Client: The binder covers an arginine-rich, partly aromatic helical surface and a basic stretch near the N-terminus of my target, a RinA family phage transcriptional regulator from Methylomusa anaerophila.

Target: MAVCIKKHRLSKNTFKYVEQEIRQYKNNLKELSRLKNDIILETPEKQEGRSNSVGNSTASKAVKISMDRKIIELEKIQKAIEKTYHRLCHDKQSIMEEYWQSRYTTAGLAYKLGVDERTIRRWKQYIVYSVAAELNYL

Starting 77-residue minibinder: PSGLTDEETQIMLAIMLANPDFKEMVDEIVAEDSEEEIELKLDEFVGFLFFIMEENGMSITSEDGDFLFEQFKALVQ

Here is the predicted structure of the unmutated complex.
Amino acid sequence: MAVCIKKHRLSKNTFKYVEQEIRQYKNNLKELSRLKNDIILETPEKQEGRSNSVGNSTASKAVKISMDRKIIELEKIQKAIEKTYHRLCHDKQSIMEEYWQSRYTTAGLAYKLGVDERTIRRWKQYIVYSVAAELNYL
Amino acid sequence: PSGLTDEETQIMLAIMLANPDFKEMVDEIVAEDSEEEIELKLDEFVGFLFFIMEENGMSITSEDGDFLFEQFKALVQ
């Protein structure tokens, strides 16, 4: 038991990285949309002798989006955060929405939810570990 | 003791608290001298344990967290 628990503890740096990605969630959504729109709005070069079947240029853009390394990474992080959020009870969902996205203080959120600040700190730990698990960092 | 919601959870918790390797791990976590830093780190450790326990199908309440905190604080005294 104790050895198994030790193996699953995140390093300080990894914990901070995952927390930062949660905090940047909305900014990352904007960046993801921008990157996809850049590919979609890209003017195709003239493709002489390449009048393909209907839908090939749309399929080509879909493939290009799916293979873009930065889009892949941001989507992986986005999906991990969203999957975690949807599994959480309402109180923990409030942490993700209000503590990290709206910048409520621990004290302010504890007052709003009717719990001790200690409970907020414990839920914060739980959420960060849950996202890290979805990212396969455990 | 607090209202743990499941007998299996209470049994697992008792096993963990009786394990001397677990005390060593808690001592390593709270190696700082400040009482305020110790309490913060113990709260964070309880939050980590919430994750571990729920991954193993145990349901943990806020009262269980307070119980764990007090037990860990006693272990490092």
């Amino acid at each position: 038991m104790a050895v198994c628990i030790k193996k699953h503890r995140l390093s300080k740096n990894t914990f901070k990285y995952v927390e930062q990605e949660i905090r940047q969630y909305k900014n990352n959504l904007k960046e993801l949309s921008r990157l996809k729109n850049d590919i979609i709005l890209e003017t195709p070069e003239k493709q002489e002798g390449r009048s393909n079947s209907v839908g090939n240029s749309t399929a080509s853009k879909a493939v290009k989006i799916s293979m873009d390394r930065k889009i892949i990474e941001l989507e992986k992080i986005q999906k991990a955060i969203e999957k975690t959020y949807h599994r959480l009870c309402h109180d923990k969902q409030s942490i993700m929405e209000e503590y990290w996205q709206s910048r409520y203080t621990t004290a302010g959120l504890a007052y709003k939810l009717g719990v001790d600040e200690r409970t907020i700190r414990r839920w914060k730990q739980y959420i960060v570990y849950s996202v890290a698990a979805e990212l396969n960092y455990l | 003791p607090s209202g743990l919601t499941d007998e299996e959870t209470q049994i697992m918790l008792a096993i963990m608290l009786a394990n001397p390797d677990f005390k060593e791990m808690v001592d390593e976590i709270v190696a700082e001298d400040s009482e305020e830093e110790i309490e913060l780190k113990l709260d964070e450790f309880v939050g980590f344990l919430f994750f571990i326990m729920e991954e193993n199908g145990m349901s943990i309440t806020s009262e269980d967290g307070d119980f764990l905190f007090e037990q860990f604080k006693a272990l490092v005294q």

Consultant: Every structure and binding effect we discuss is computed, not measured.

Client: Binder Met25 touches target Ile5 and Lys6, Asp43 pairs with target Arg118, Arg121 and Arg122, Glu54 hydrogen-bonds to target Tyr126, and Gly65 grazes target Arg122. What affinity change is expected from M25W, D43W, E54I and G65D?

Consultant: A predicted decrease, with no reliable placement on the target. Losing Asp43's salt bridges may contribute.

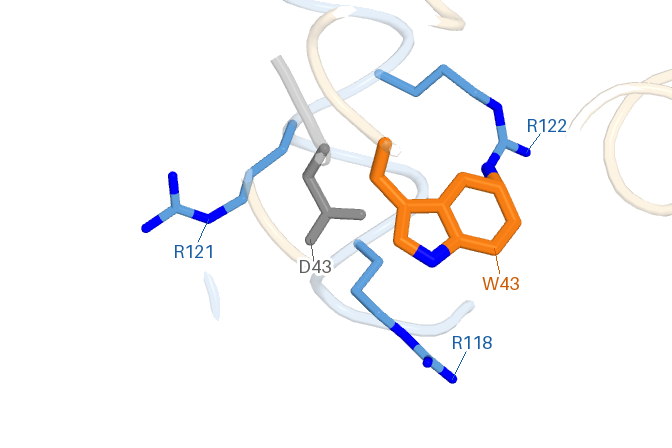
D43W beside target Arg118, Arg121 and Arg122, with the old side chain gray, the new orange and target residues blue. The close-ups each come from a single predicted structure, whose polar contacts are dashed; the discussion ignores those that don't recur across predictions.

Client: In binder helix 3, Phe48 and Phe51 both lie against target Tyr129, while Glu55 lacks a steady partner. Would F48K, F51D and E55D loosen the grip?

Consultant: Yes, greatly, in the prediction. No dependable pose emerges; charged side chains probably cannot replace rings on an aromatic surface.

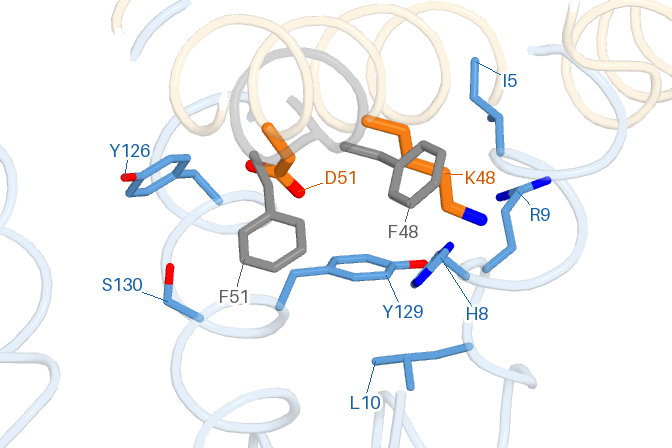
F51D and F48K laid onto the earlier pose, near target His8, Tyr126 and Tyr129.

Client: Binder Met12 touches target Met1. True or false: M12L, with D43Y and G65Y by the target arginines, weakens binding.

Consultant: True, as modelled. The binder shifts and both tyrosines rest against arginines, but that packing apparently cannot repay the lost salt bridges.

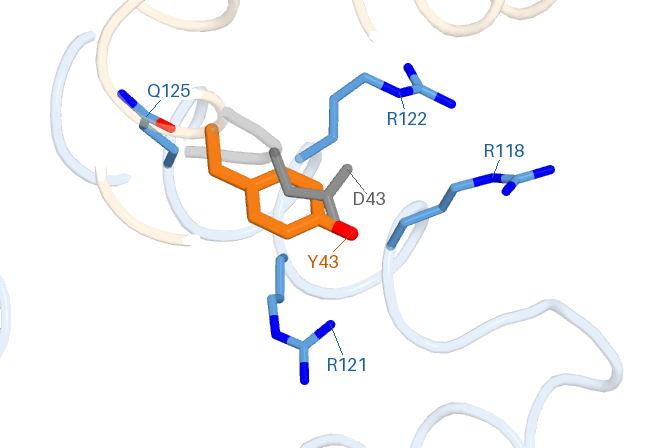
D43Y beside target Arg118, Arg121 and Arg122.

Client: Binder Gly47 skims target Arg122, Gln125 and Tyr126. Do M25F, G47A and F48Y make a weaker binder?

Consultant: Yes, much weaker by prediction, with no trustworthy pose. The added bulk may crowd the interface.

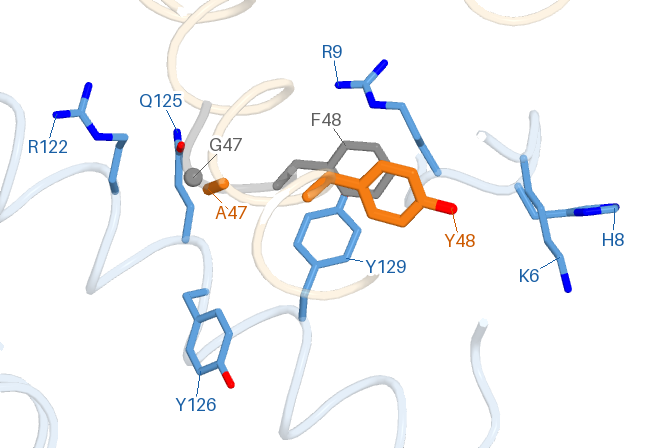
F48Y and G47A near target His8, Gln125 and Tyr129.

Client: Binder Ile29, Glu54 and Phe69 meet target Arg9, Tyr126 and Arg118, respectively. What do I29Q, E54H and F69Y do?

Consultant: They weaken predicted binding. In a shifted pose, His54 keeps the hydrogen bond, but Gln29 and Tyr69 lose packing, a plausible cause.

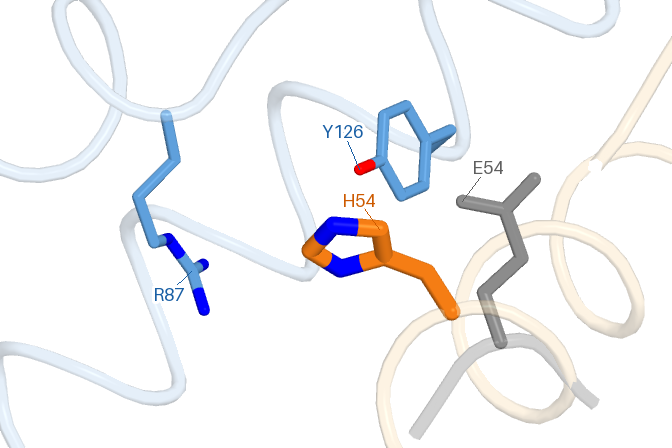
E54H near target Arg87 and Tyr126.

Client: Binder Glu44 touches target Gln125, and Ile52 touches target His8. What change is expected from I29Y, E44A and I52M?

Consultant: Lower computed affinity. All three positions keep their partners, so the contacts don't explain it.

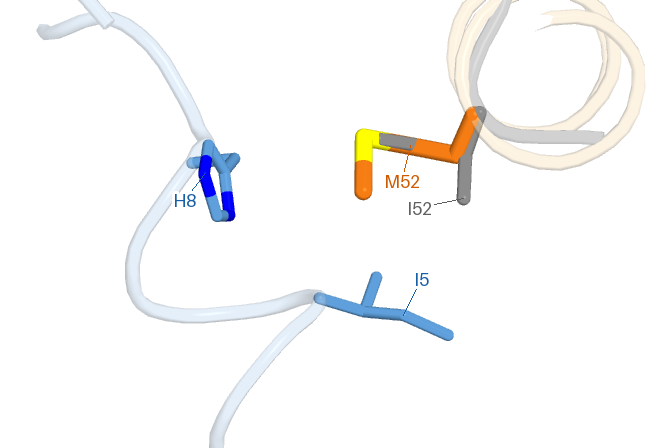
I52M beside target Ile5 and His8.

Client: Binder Phe48 contacts target Ile5, His8, Arg9 and Tyr129; Gly3 and Leu17 have no steady partners. Would the G3N, L17Q, F48Y mutant lose grip?

Consultant: Yes, its modelled grip loosens. Tyr48 retains only target Tyr129, suggesting its hydroxyl fits poorly, though that substitution isn't isolated.

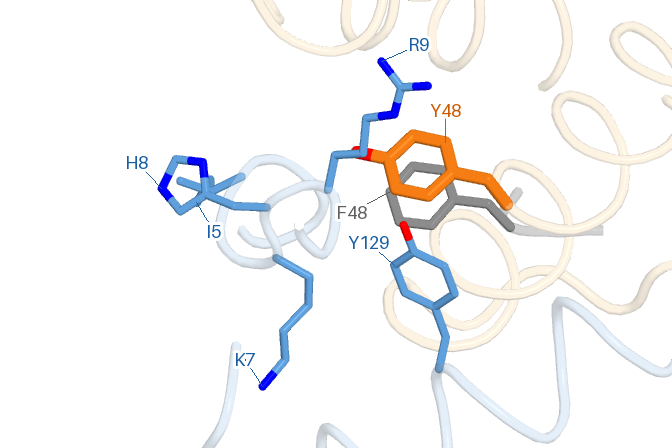
F48Y among target Ile5, His8, Arg9 and Tyr129.

Client: Binder Ser62, in helix 4, brushes target Thr119 and Arg122; loop residues Gly3 and Asp33 make no lasting contact. True or false: G3S, D33S and S62N weaken binding.

Consultant: False; predicted binding tightens, and this becomes the working design. Asn62 settles against target Thr119, perhaps through its longer reach, but the loop substitutions may also matter.

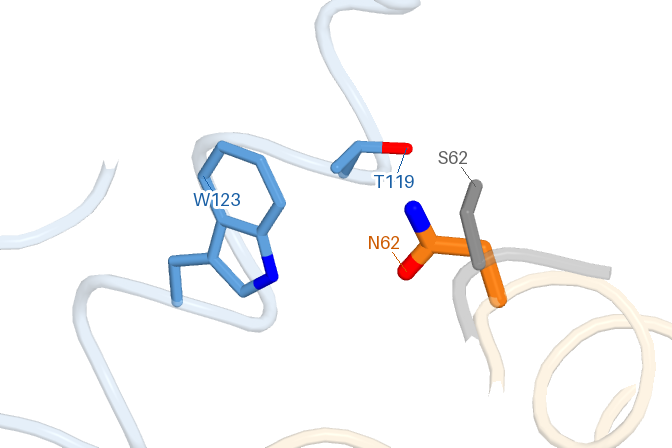
S62N near target Thr119 and Trp123.

Client: Does I52M alone, where isoleucine meets target His8, make a weaker binder?

Consultant: Not weaker, just about equivalent by prediction, so Ile52 stays. Methionine keeps that contact and adds target Ile5; either hydrophobic side chain seems acceptable.

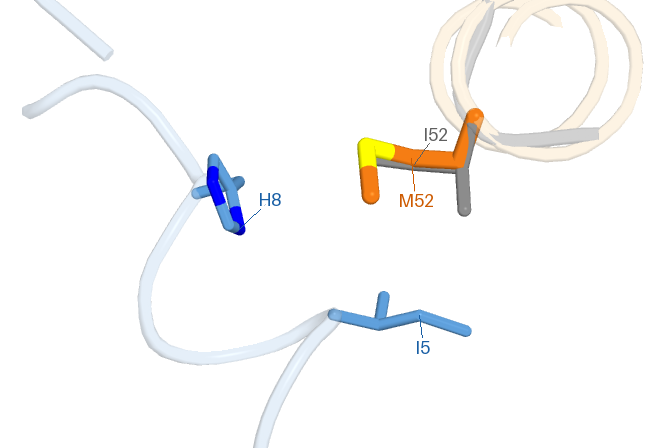
I52M beside target Ile5 and His8.

Client: Binder Leu17, in helix 1, has no stable target contact. What does L17E do?

Consultant: It greatly strengthens predicted binding and is carried forward. Glu17 has no steady partner either, but the binder repositions, and its Asn19 and Asp21 hydrogen-bond to the backbone of target Lys7 and Arg9. The effect looks indirect, possibly through longer-range attraction to this basic surface.

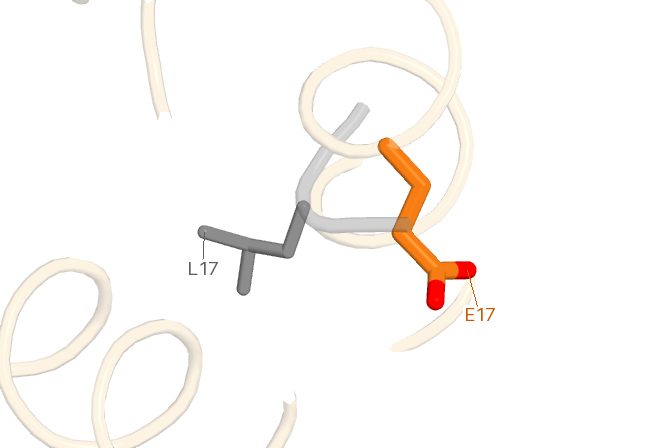
L17E, with the old binder laid onto the new pose.

Client: Binder Asp43 now pairs with target Arg118 and Arg121, Phe48 meets target His8, Arg9 and Tyr129, and Phe50 meets target Lys92, Arg122, Trp123 and Tyr126. What should I expect from D43E, F48Y and F50L?

Consultant: A large drop in computed affinity. Glu43 still forms salt bridges, but Tyr48 and Leu50 cover less, and the shifted binder loses those new backbone bonds. Preserving charge seems insufficient.

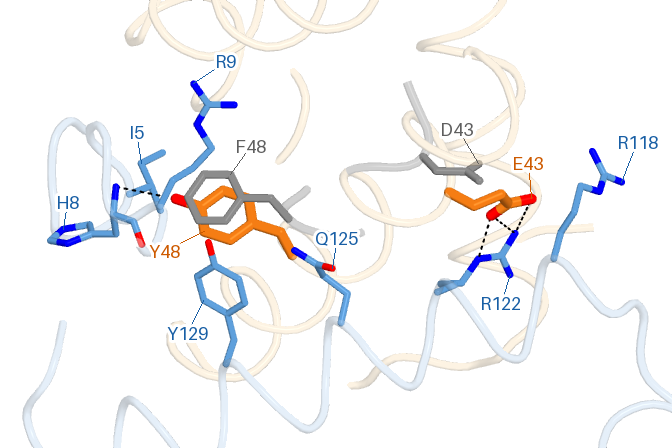
F48Y and D43E near target His8, Arg118, Arg122 and Tyr129.

Client: Binder Thr5, Glu8, Leu42 and Phe72 lack steady target contacts. Would T5S, E8Q, L42Q and F72Y loosen the grip?

Consultant: No, the modelled grip tightens, and all four join the working design. Gln42 grazes target Arg118 and Arg122, and binder Glu24 gains a salt bridge to target Arg9, while Asp66 loses one to target Arg118. No single substitution clearly accounts for the gain.

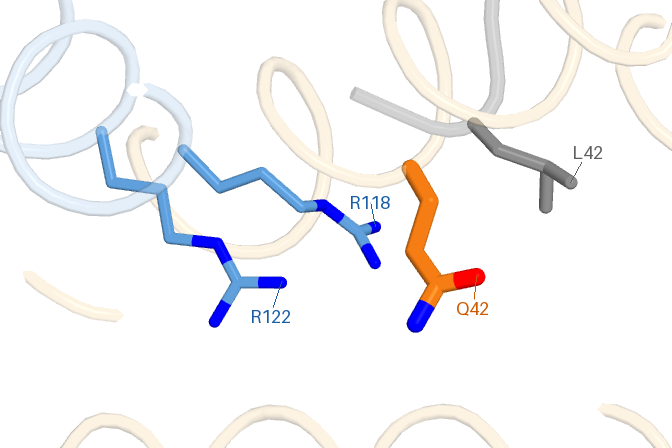
L42Q near target Arg118 and Arg122.

Client: Binder Glu24, Leu40 and Asp43 all engage target arginines, while Phe51 spans target Tyr126, Tyr129, Ser130, Ala133 and Leu138. True or false: E24D, L40D, D43S and F51M weaken binding.

Consultant: True, by a wide predicted margin. Positions 24 and 43 lose their salt bridges, and Met51 misses target Ser130 and Ala133. Shorter reach and the missing ring probably both cost something.

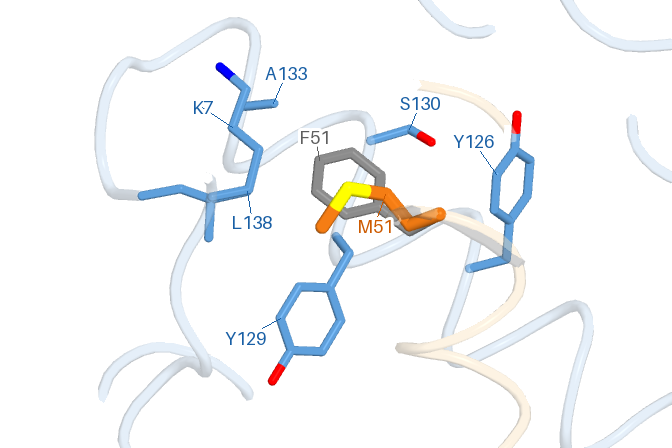
F51M among target Tyr126, Tyr129, Ala133 and Leu138.

Client: Binder Glu39 pairs with target Arg118 and Arg121, Gln42 lies nearby, Asn62 hydrogen-bonds to target Thr119 and Arg122, and Ser2 is unengaged. Do S2M, E39D, Q42I and N62E make a weaker binder?

Consultant: Yes, far weaker, as computed. Glu62 gains a salt bridge to target Arg122, but Asp39 and Ile42 lose touch, and some contacts with target Lys7 and Arg9 disappear. Aspartate may be too short at 39.

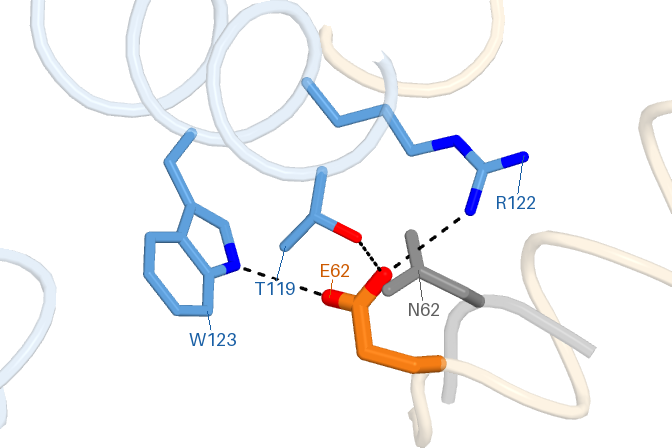
N62E beside target Thr119, Arg122 and Trp123.

Client: Binder Val46 and Phe50 lean on target Arg122, while Pro1 is free. What do P1H, V46L and F50Q do?

Consultant: They sharply weaken predicted binding. Leu46 holds its contact, but Gln50 keeps only target Tyr126, and Asn62 loses its bond to target Arg122. The phenyl ring may help seat that arginine.

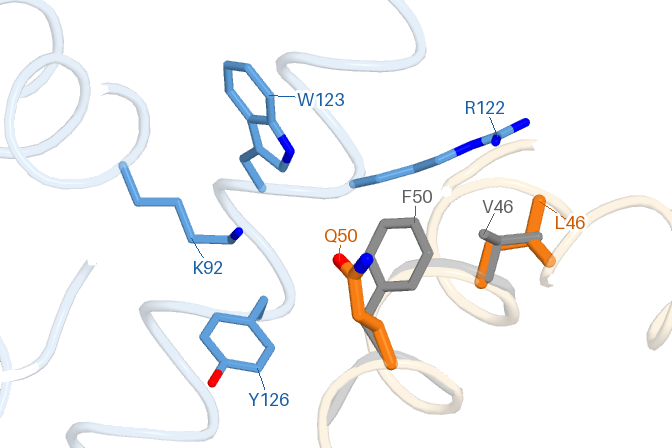
F50Q and V46L near target Arg122, Trp123 and Tyr126.

Client: Binder Asp21 and Glu28 hold target Arg9, Phe50 meets target Arg122 and Tyr126, and Glu55 touches target Lys7. What change is expected from D21E, E28Y, F50L and E55R?

Consultant: A decrease in modelled affinity. Glu21 bonds to the backbone of target His8 instead, Tyr28 forfeits a salt bridge, and Leu50 and Arg55 make only glancing contact. Reduced packing and less negative charge are both plausible causes.

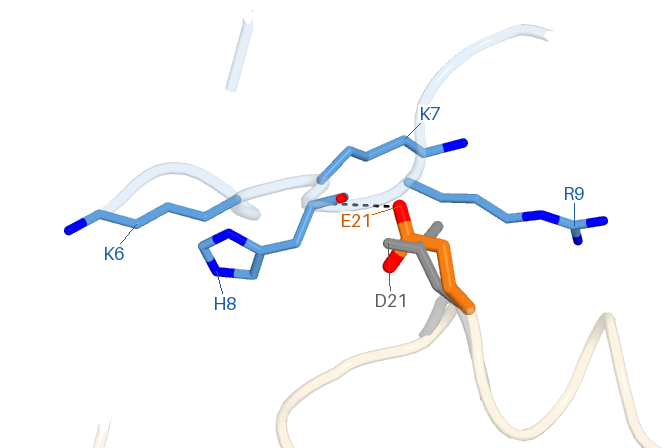
D21E beside target Lys7, His8 and Arg9.

Client: Binder Met25 rests on target Arg9, and Glu44 forms a salt bridge with it. Would M25H and E44L, with V46Q and F50L by target Arg122, loosen the grip?

Consultant: Yes, the predicted loss is large. His25 hydrogen-bonds to target Arg9, but Leu44 gives up the salt bridge while reaching target Phe15, and Leu50 leaves target Arg122. Those losses probably outweigh the gains.

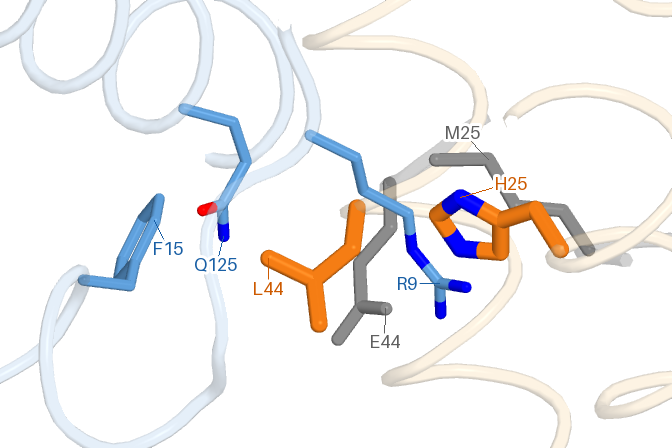
E44L and M25H near target Arg9, Phe15 and Gln125.

Client: Which design comes out best overall?

Consultant: The one carrying G3S, T5S, E8Q, L17E, D33S, L42Q, S62N and F72Y. It has a confidently modelled interface and is predicted to bind far better than the start.

Final sequence: PSSLSDEQTQIMLAIMEANPDFKEMVDEIVAESSEEEIELKQDEFVGFLFFIMEENGMSITNEDGDFLFEQYKALVQ

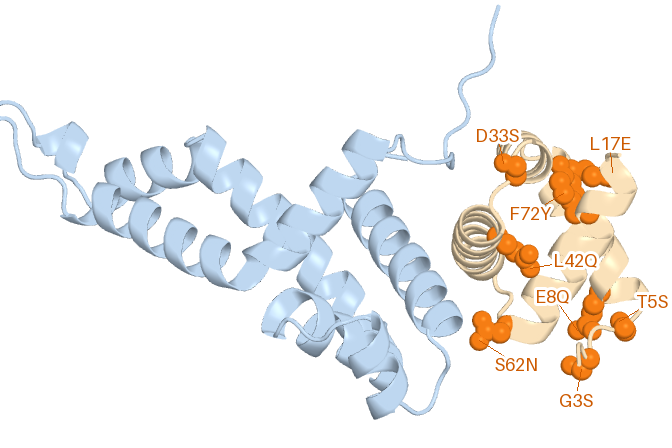
The final complex, target pale blue and binder pale orange, with side chains that differ from the start as orange spheres.

Client: So what does this target want from a binder?

Consultant: The predictions favor a hydrophobic center on helix 3, surrounded by acids. Binder Phe48, Phe50 and Phe51 cover the surface around target Tyr126 and Tyr129, with Val46 alongside on target Arg122. Binder Glu39, Asp43 and Asp66 pair with the target cluster of Arg118, Arg121 and Arg122, while Glu24, Glu28 and Glu44 surround target Arg9. Small polar side chains supply hydrogen bonds: binder Asn19 and Asp21 to the target's loop backbone, and Asn62 to target Thr119 and Arg122.

They disfavor replacing those phenylalanines, even Phe48 with tyrosine, and shortening or removing the paired acids, though that evidence comes from combined substitutions. They favor keeping this core and adjusting positions at or beyond its edge, most clearly with glutamate at 17.